# Designing a minibinder for a uracil-DNA glycosylase-like protein

The target is a uracil-DNA glycosylase-like domain-containing protein from Mucilaginibacter.

Target sequence: MTKKAFKPIIDSSARILILGSMPGEQSLTEQQYYANKRNAFWQIMFDVFNAGKHLTDYQDKTNLLRRNDIGLWDVFASCEREGSLDVNIRNGMVNDFETLFKTHPQIRLILFNGSTSYKSFKKQMALTSDMLYGVMPSTSPANTVAYQIKLTAWSAALKQF

Starting minibinder: MSEEKMTITLKEFQELLESFMEIMKANGFDIKFVEFSGDKIKLSFIIKSKETGITVRMDALFNKDGTVDVHITIKN

Every structure and change in binding described here is computed; none is measured.

## The second strand and supporting residues

Q: Ile31, on the binder's second strand, rests against target Gln160. What does Ile31Thr do?

A: The swap is predicted to be damaging. Threonine only grazes target Leu132, and the binder shifts, losing contacts with target Met136 and Val145 while rearranging others. A smaller, more polar side chain probably anchors this spot less well.

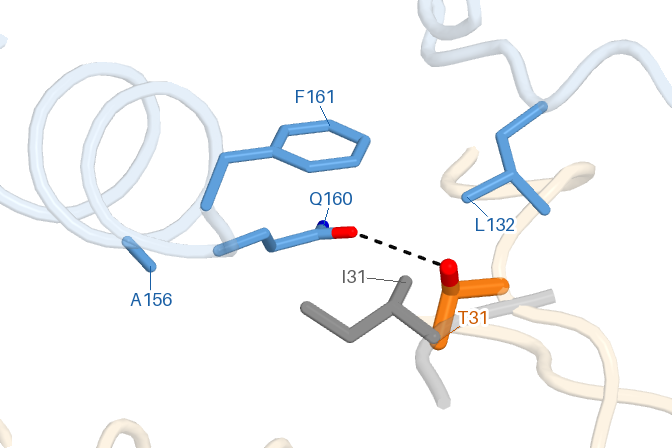
Ile31Thr near target Leu132, Ala156, Gln160 and Phe161, with the old side chain gray, the new one orange and target residues blue. The close-ups each come from a single predicted structure, whose polar contacts are dashed; a bond that most other predictions lack is treated as absent in the text.

Q: Gln14, in the binder's first helix, hydrogen-bonds to target Gln148 and Thr152, while Phe62, on its fourth strand, touches target Ile149. How does Gln14Val/Phe62Trp fare?

A: The pair is predicted to be severely damaging. The binder cannot be placed reliably, so there are no new contacts to interpret, and this round cannot divide the blame.

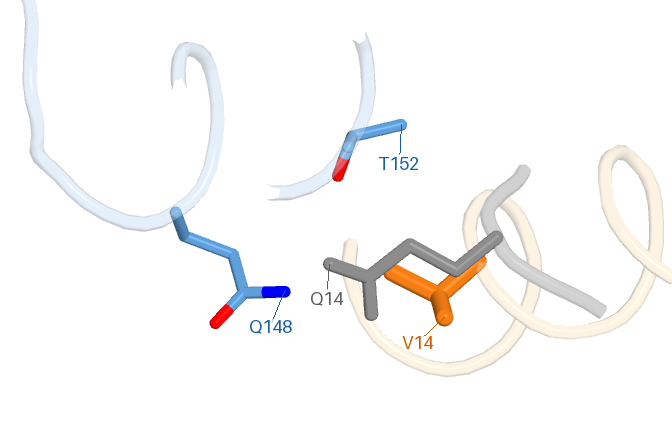
Gln14Val with target Gln148 and Thr152.

Q: Binder Glu35, on the second strand, just brushes target Val135. What follows from Glu35Leu?

A: A damaging effect is predicted. Leucine finds no lasting contact, and binder Val34 and Phe36 lose backbone hydrogen bonds to target Tyr133 and Val135, respectively. Those bonds pair the binder's strand with the target's, so weaker pairing may be the cost, though why leucine disturbs it is unclear.

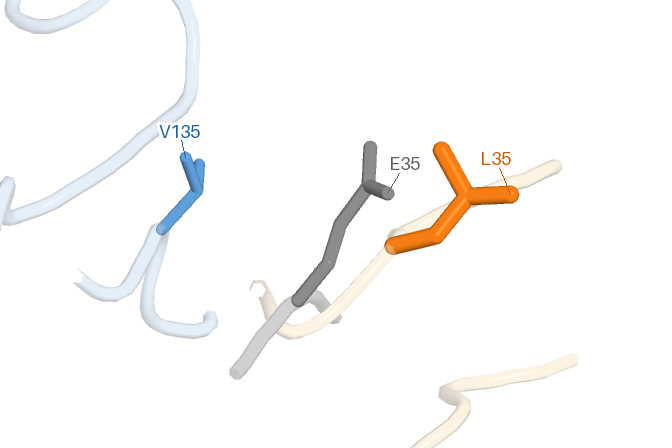
Glu35Leu beside target Val135.

Q: Binder Phe62 lies against target Ile149. What about Phe62Trp alone?

A: It is predicted to be damaging. Tryptophan still reaches target Ile149, but binder Phe36 no longer does, suggesting that the larger ring crowds a shared patch. The earlier pair fared worse, so Gln14Val probably added harm there.

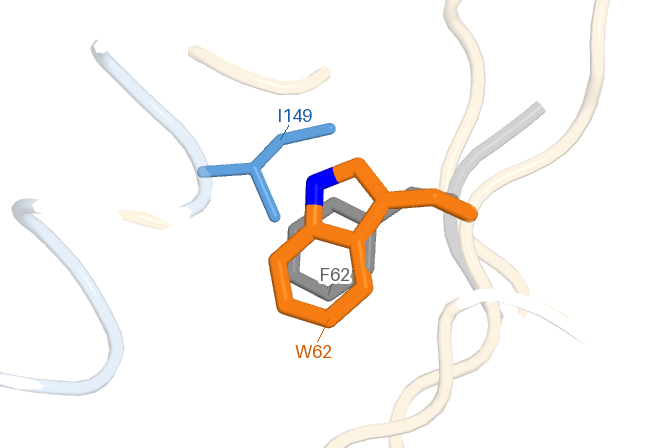
Phe62Trp beside target Ile149.

Q: Back at binder Ile31, which meets target Gln160, what does Ile31Leu bring?

A: This swap is predicted to be advantageous and enters the working design. Leucine keeps the contact with target Gln160, although binder Val34 loses its backbone bond to target Tyr133. The contacts do not explain the gain; perhaps leucine's different branching fits better.

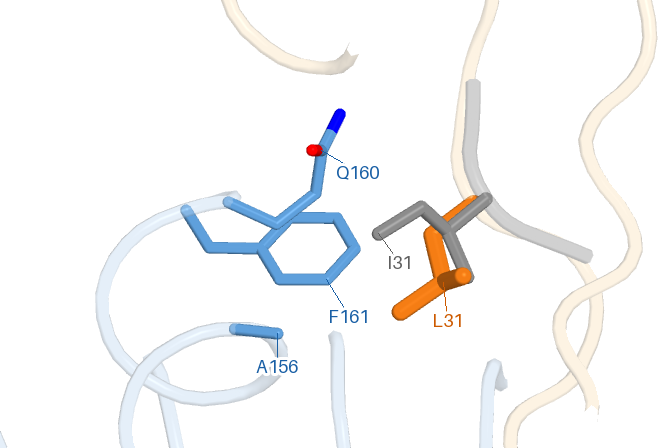
Ile31Leu near target Ala156, Gln160 and Phe161.

Q: Binder Leu31 now leans on target Gln160. How does Leu31Ala compare?

A: The prediction is strongly damaging. Alanine hardly reaches target Gln160, the binder moves, and binder Val34 loses both its backbone bond to target Val135 and its contact with target Met136. Together with threonine, this suggests that the position needs substantial nonpolar bulk.

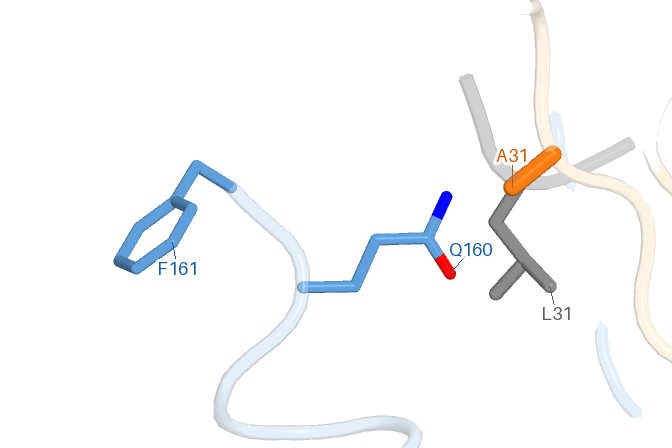
Leu31Ala near target Gln160 and Phe161.

Q: Binder Phe29, earlier on the same strand, has no consistent target contact. What happens with Phe29Trp?

A: It is predicted to be damaging. Tryptophan skims target Gln160 and binder Leu10 reaches target Gln148, but the backbone bond from binder Val34 to target Val135 disappears, as does binder Phe45's contact with target Ala156. Accommodating the larger ring may unsettle the strand pairing.

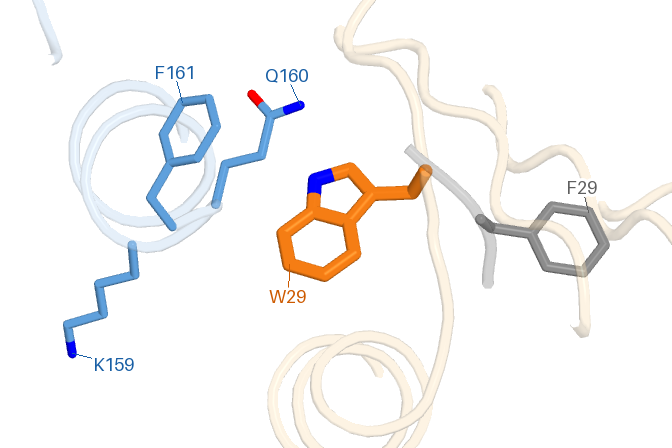
Phe29Trp near target Lys159, Gln160 and Phe161.

## The strand pairing and its flanks

Q: Binder Val34 bonds through its backbone to target Val135 and touches target Met136. What is the effect of Val34Ile?

A: The change is predicted to be advantageous, and it joins Leu31 in the working design. Isoleucine keeps those interactions and reaches Ala156 and Ala157 on a target helix. Its extra carbon likely fills space beside these small residues, outweighing the contacts that binder Phe33 and Phe45 give up.

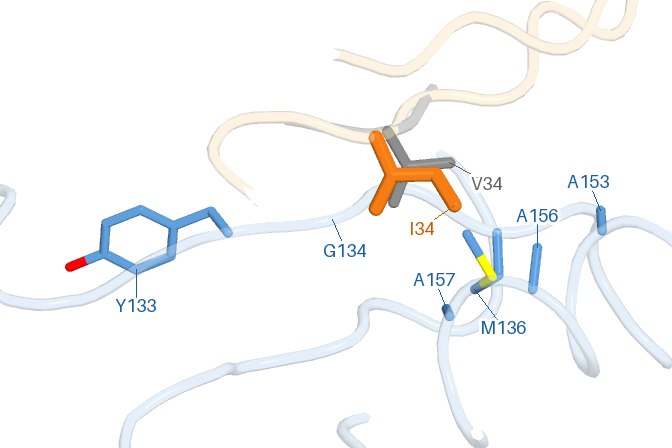
Val34Ile among target Tyr133, Gly134, Met136, Ala153, Ala156 and Ala157.

Q: Binder Gln14 hydrogen-bonds to target Gln148 and Thr152, whereas Gly38, in a binder loop, has no stable contact. How does Gln14Lys/Gly38Glu turn out?

A: The pair is predicted to be advantageous, and both swaps are carried forward. Lysine still touches target Thr152 but loses the hydrogen bonds. Glutamate, a good acceptor, hydrogen-bonds to target Asn143 and the backbone of target Ser138.

Elsewhere, binder Leu31 meets target Leu132, and binder Lys32 bonds to the backbones of target Ser129 and Tyr133, while binder Ile34 leaves target Ala156. The added bonds could explain the gain, but neither swap is tested alone.

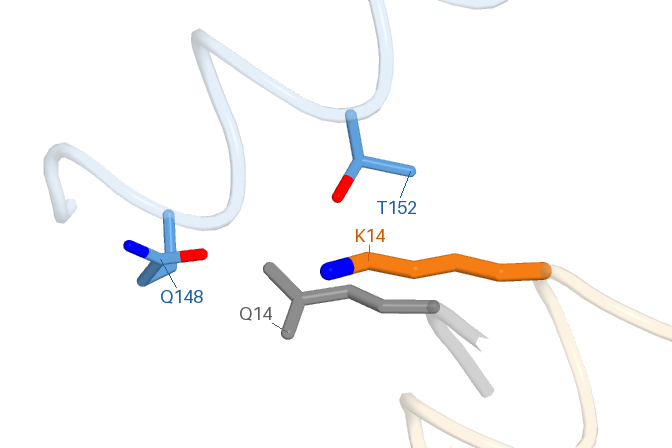
Gln14Lys with target Gln148 and Thr152.

Q: Binder Ile34 now pairs with the backbones of target Tyr133 and Val135 and touches target Met136 and Ala157. What does Ile34Trp do?

A: It is predicted to be very damaging. Tryptophan spreads across target Gly134, Met136, Ala153, Ala156 and Ala157, yet the backbone bond to target Tyr133 is lost, along with binder Lys32's bonds and binder Leu31's contact with target Leu132. The ring probably wedges the strands apart, so touching more surface need not help.

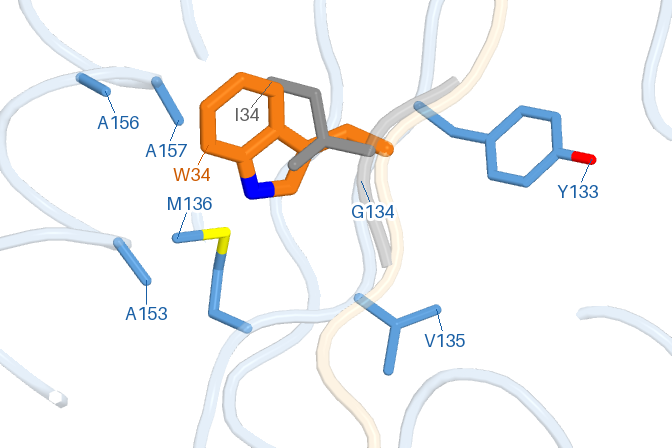
Ile34Trp among target Tyr133, Gly134, Val135, Met136, Ala153, Ala156 and Ala157.

Q: Binder Ile34 sits against target Met136 and Ala157. What about Ile34Glu?

A: Here the prediction is heavily damaging. Glutamate holds no persistent contact, even through its backbone, and binder Lys32's bonds vanish too. Burying a charge among nonpolar side chains is costly, which likely drives the strand away.

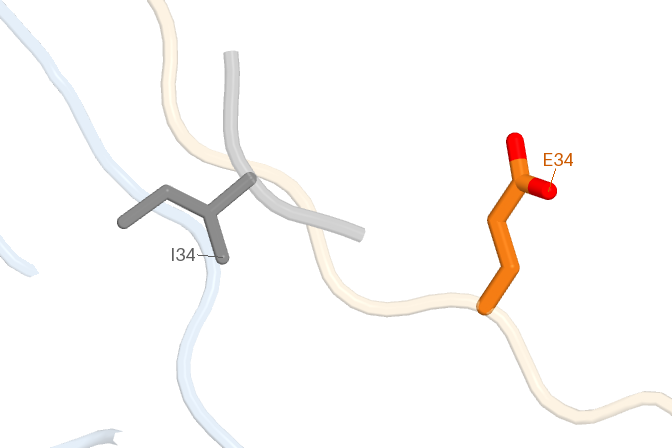
Ile34Glu, with the old binder overlaid on the new pose and no target residue near enough to draw.

Q: Binder Phe33 lies against target Tyr118 and Tyr133, and binder Ile34 against target Met136 and Ala157. How does Phe33Ile/Ile34Leu fare?

A: Together they are predicted to be severely damaging. Ile33 makes only glancing contact with target Tyr133. Leu34 keeps its predecessor's interactions and adds target Ala156, but binder Lys32 loses its bonds. The altered shapes may suit the strand poorly, though neither swap can be singled out.

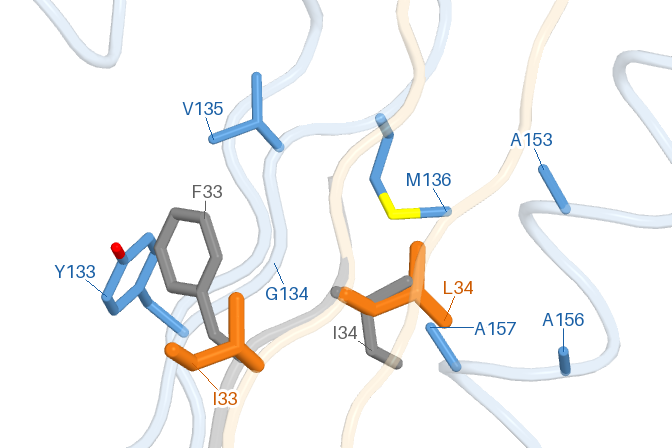
Phe33Ile/Ile34Leu near target Tyr133, Gly134, Val135, Met136, Ala153, Ala156 and Ala157.

Q: Binder Phe33 meets target Tyr118 and Tyr133. What comes of adding a hydroxyl with Phe33Tyr?

A: The swap is predicted to be damaging. Tyrosine keeps target Tyr133 but loses target Tyr118, and binder Lys14, Leu31 and Lys32 each give up an interaction. The longer side chain may fit awkwardly here.

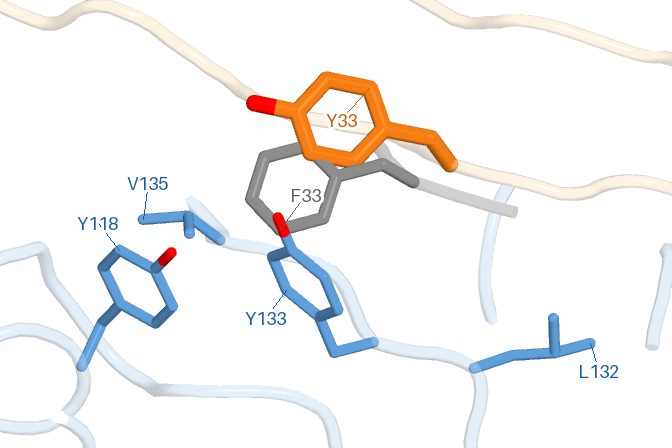
Phe33Tyr near target Tyr118, Leu132, Tyr133 and Val135.

Q: Binder Glu35 now rests on target Val135. What does Glu35Phe change?

A: It is predicted to be tolerated, with no clear gain, so glutamate stays. Phenylalanine touches the same target residue, and the other contacts hold. The charge appears dispensable, but nonpolar character offers no evident reward, as leucine also suggested in the starting design.

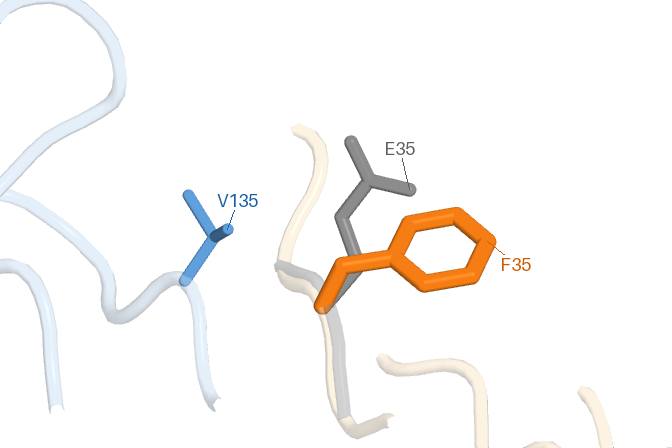
Glu35Phe beside target Val135.

## The helix face and the adjoining strand

Q: Leu43, on the binder's third strand, covers target Ala153. What follows from Leu43Ser?

A: A sharply damaging effect is predicted. Serine scarcely meets target Ala153, and new contacts from binder Leu17 and Met21 do not compensate. The small polar side chain probably leaves a gap over the target helix and may weaken the binder's own core.

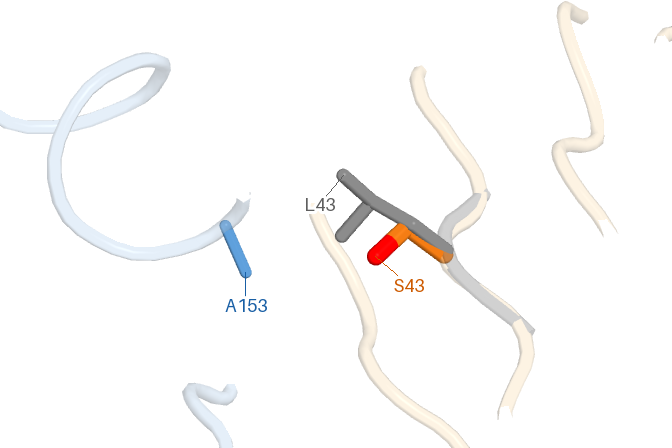
Leu43Ser beside target Ala153.

Q: Binder Ile34 touches target Met136 and Ala157. With the other retained swaps in place, what does the reversal Ile34Val do?

A: Going back is predicted to be damaging. Valine preserves the backbone pairing and the contact with target Met136 but falls short of target Ala157, and binder Leu31 trades target Leu132 and Gln160 for Phe161. This supports the idea that isoleucine's extra reach matters.

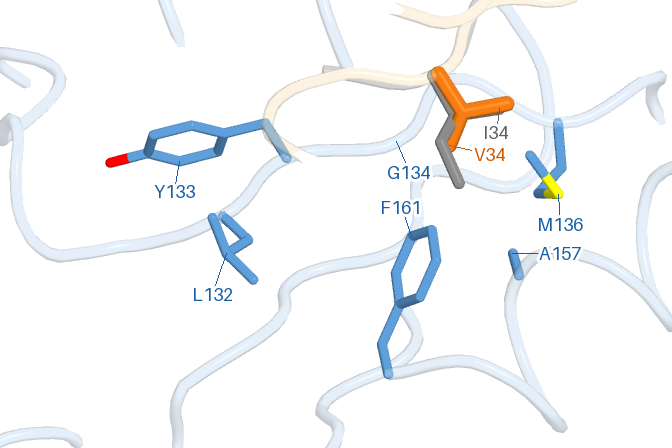
Ile34Val near target Leu132, Tyr133, Gly134, Met136, Ala157 and Phe161.

Q: Binder Phe33 contacts target Tyr118 and Tyr133. How does Phe33Asn compare?

A: It is predicted to be tolerated, about level with the working design, which keeps phenylalanine. Asparagine retains target Tyr133 but not Tyr118. Binder Lys32's bonds disappear, while binder Met21, Leu31 and Ile34 find new contacts that may compensate.

An aromatic ring therefore seems unnecessary here, and losing binder Lys32's bonds is unlikely to explain the earlier large setbacks by itself. The contacts leave unclear why asparagine fares better than tyrosine.

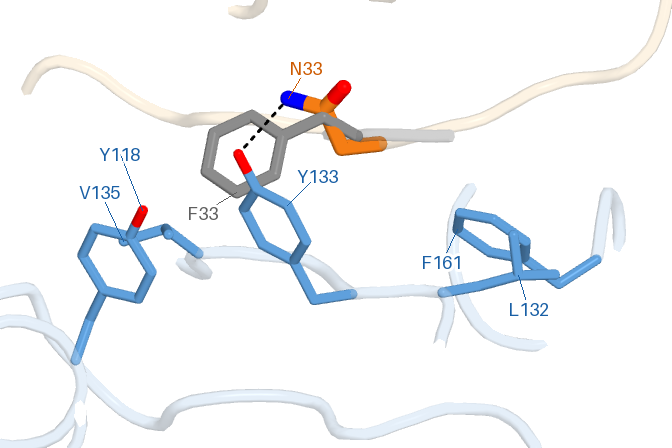
Phe33Asn near target Tyr118, Leu132, Tyr133, Val135 and Phe161.

## The whole interface

The best design overall carries Gln14Lys/Ile31Leu/Val34Ile/Gly38Glu. It is predicted to bind far better than the starting design, with a confidently modelled interface.

Final sequence: MSEEKMTITLKEFKELLESFMEIMKANGFDLKFIEFSEDKIKLSFIIKSKETGITVRMDALFNKDGTVDVHITIKN

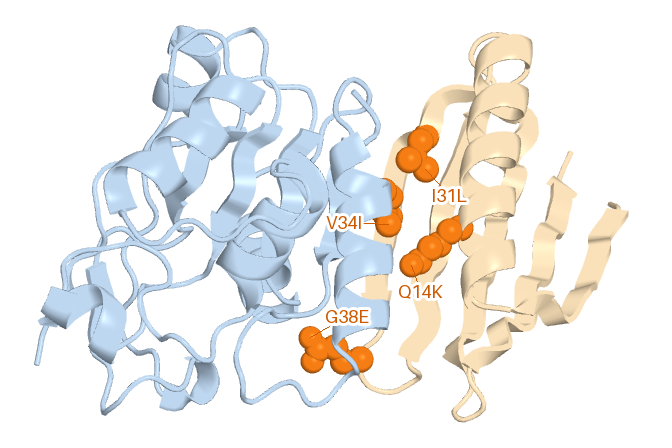
The final complex, with the target pale blue, the binder pale orange and side chains that differ from the start as orange spheres.

The predictions favor a binder strand that pairs with the backbones of target Tyr133 and Val135 through binder residues 32, 34 and 36. At binder position 34 they favor isoleucine, reaching target Met136 and Ala157: valine seems too short, tryptophan too bulky and glutamate chemically mismatched. Binder position 31 does best with leucine, against target Leu132 and Gln160, and poorly with threonine or alanine.

Over the target helix, they favor nonpolar cover, with binder Leu43 on target Ala153 and binder Phe62 on target Ile149. Binder Phe13, Phe36, Ile41 and Phe45 also line this face, although no round changes them. At the rim, binder Lys14 and Glu38 are favored as a pair, with the glutamate bonding to target Ser138 and Asn143.

Binder positions 33 and 35 allow some variety, accepting asparagine and phenylalanine respectively, though tyrosine at 33 and leucine at 35 are disfavored. The predictions also argue against serine at binder position 43 and tryptophan at 29 or 62, and generally against added bulk that displaces neighboring contacts.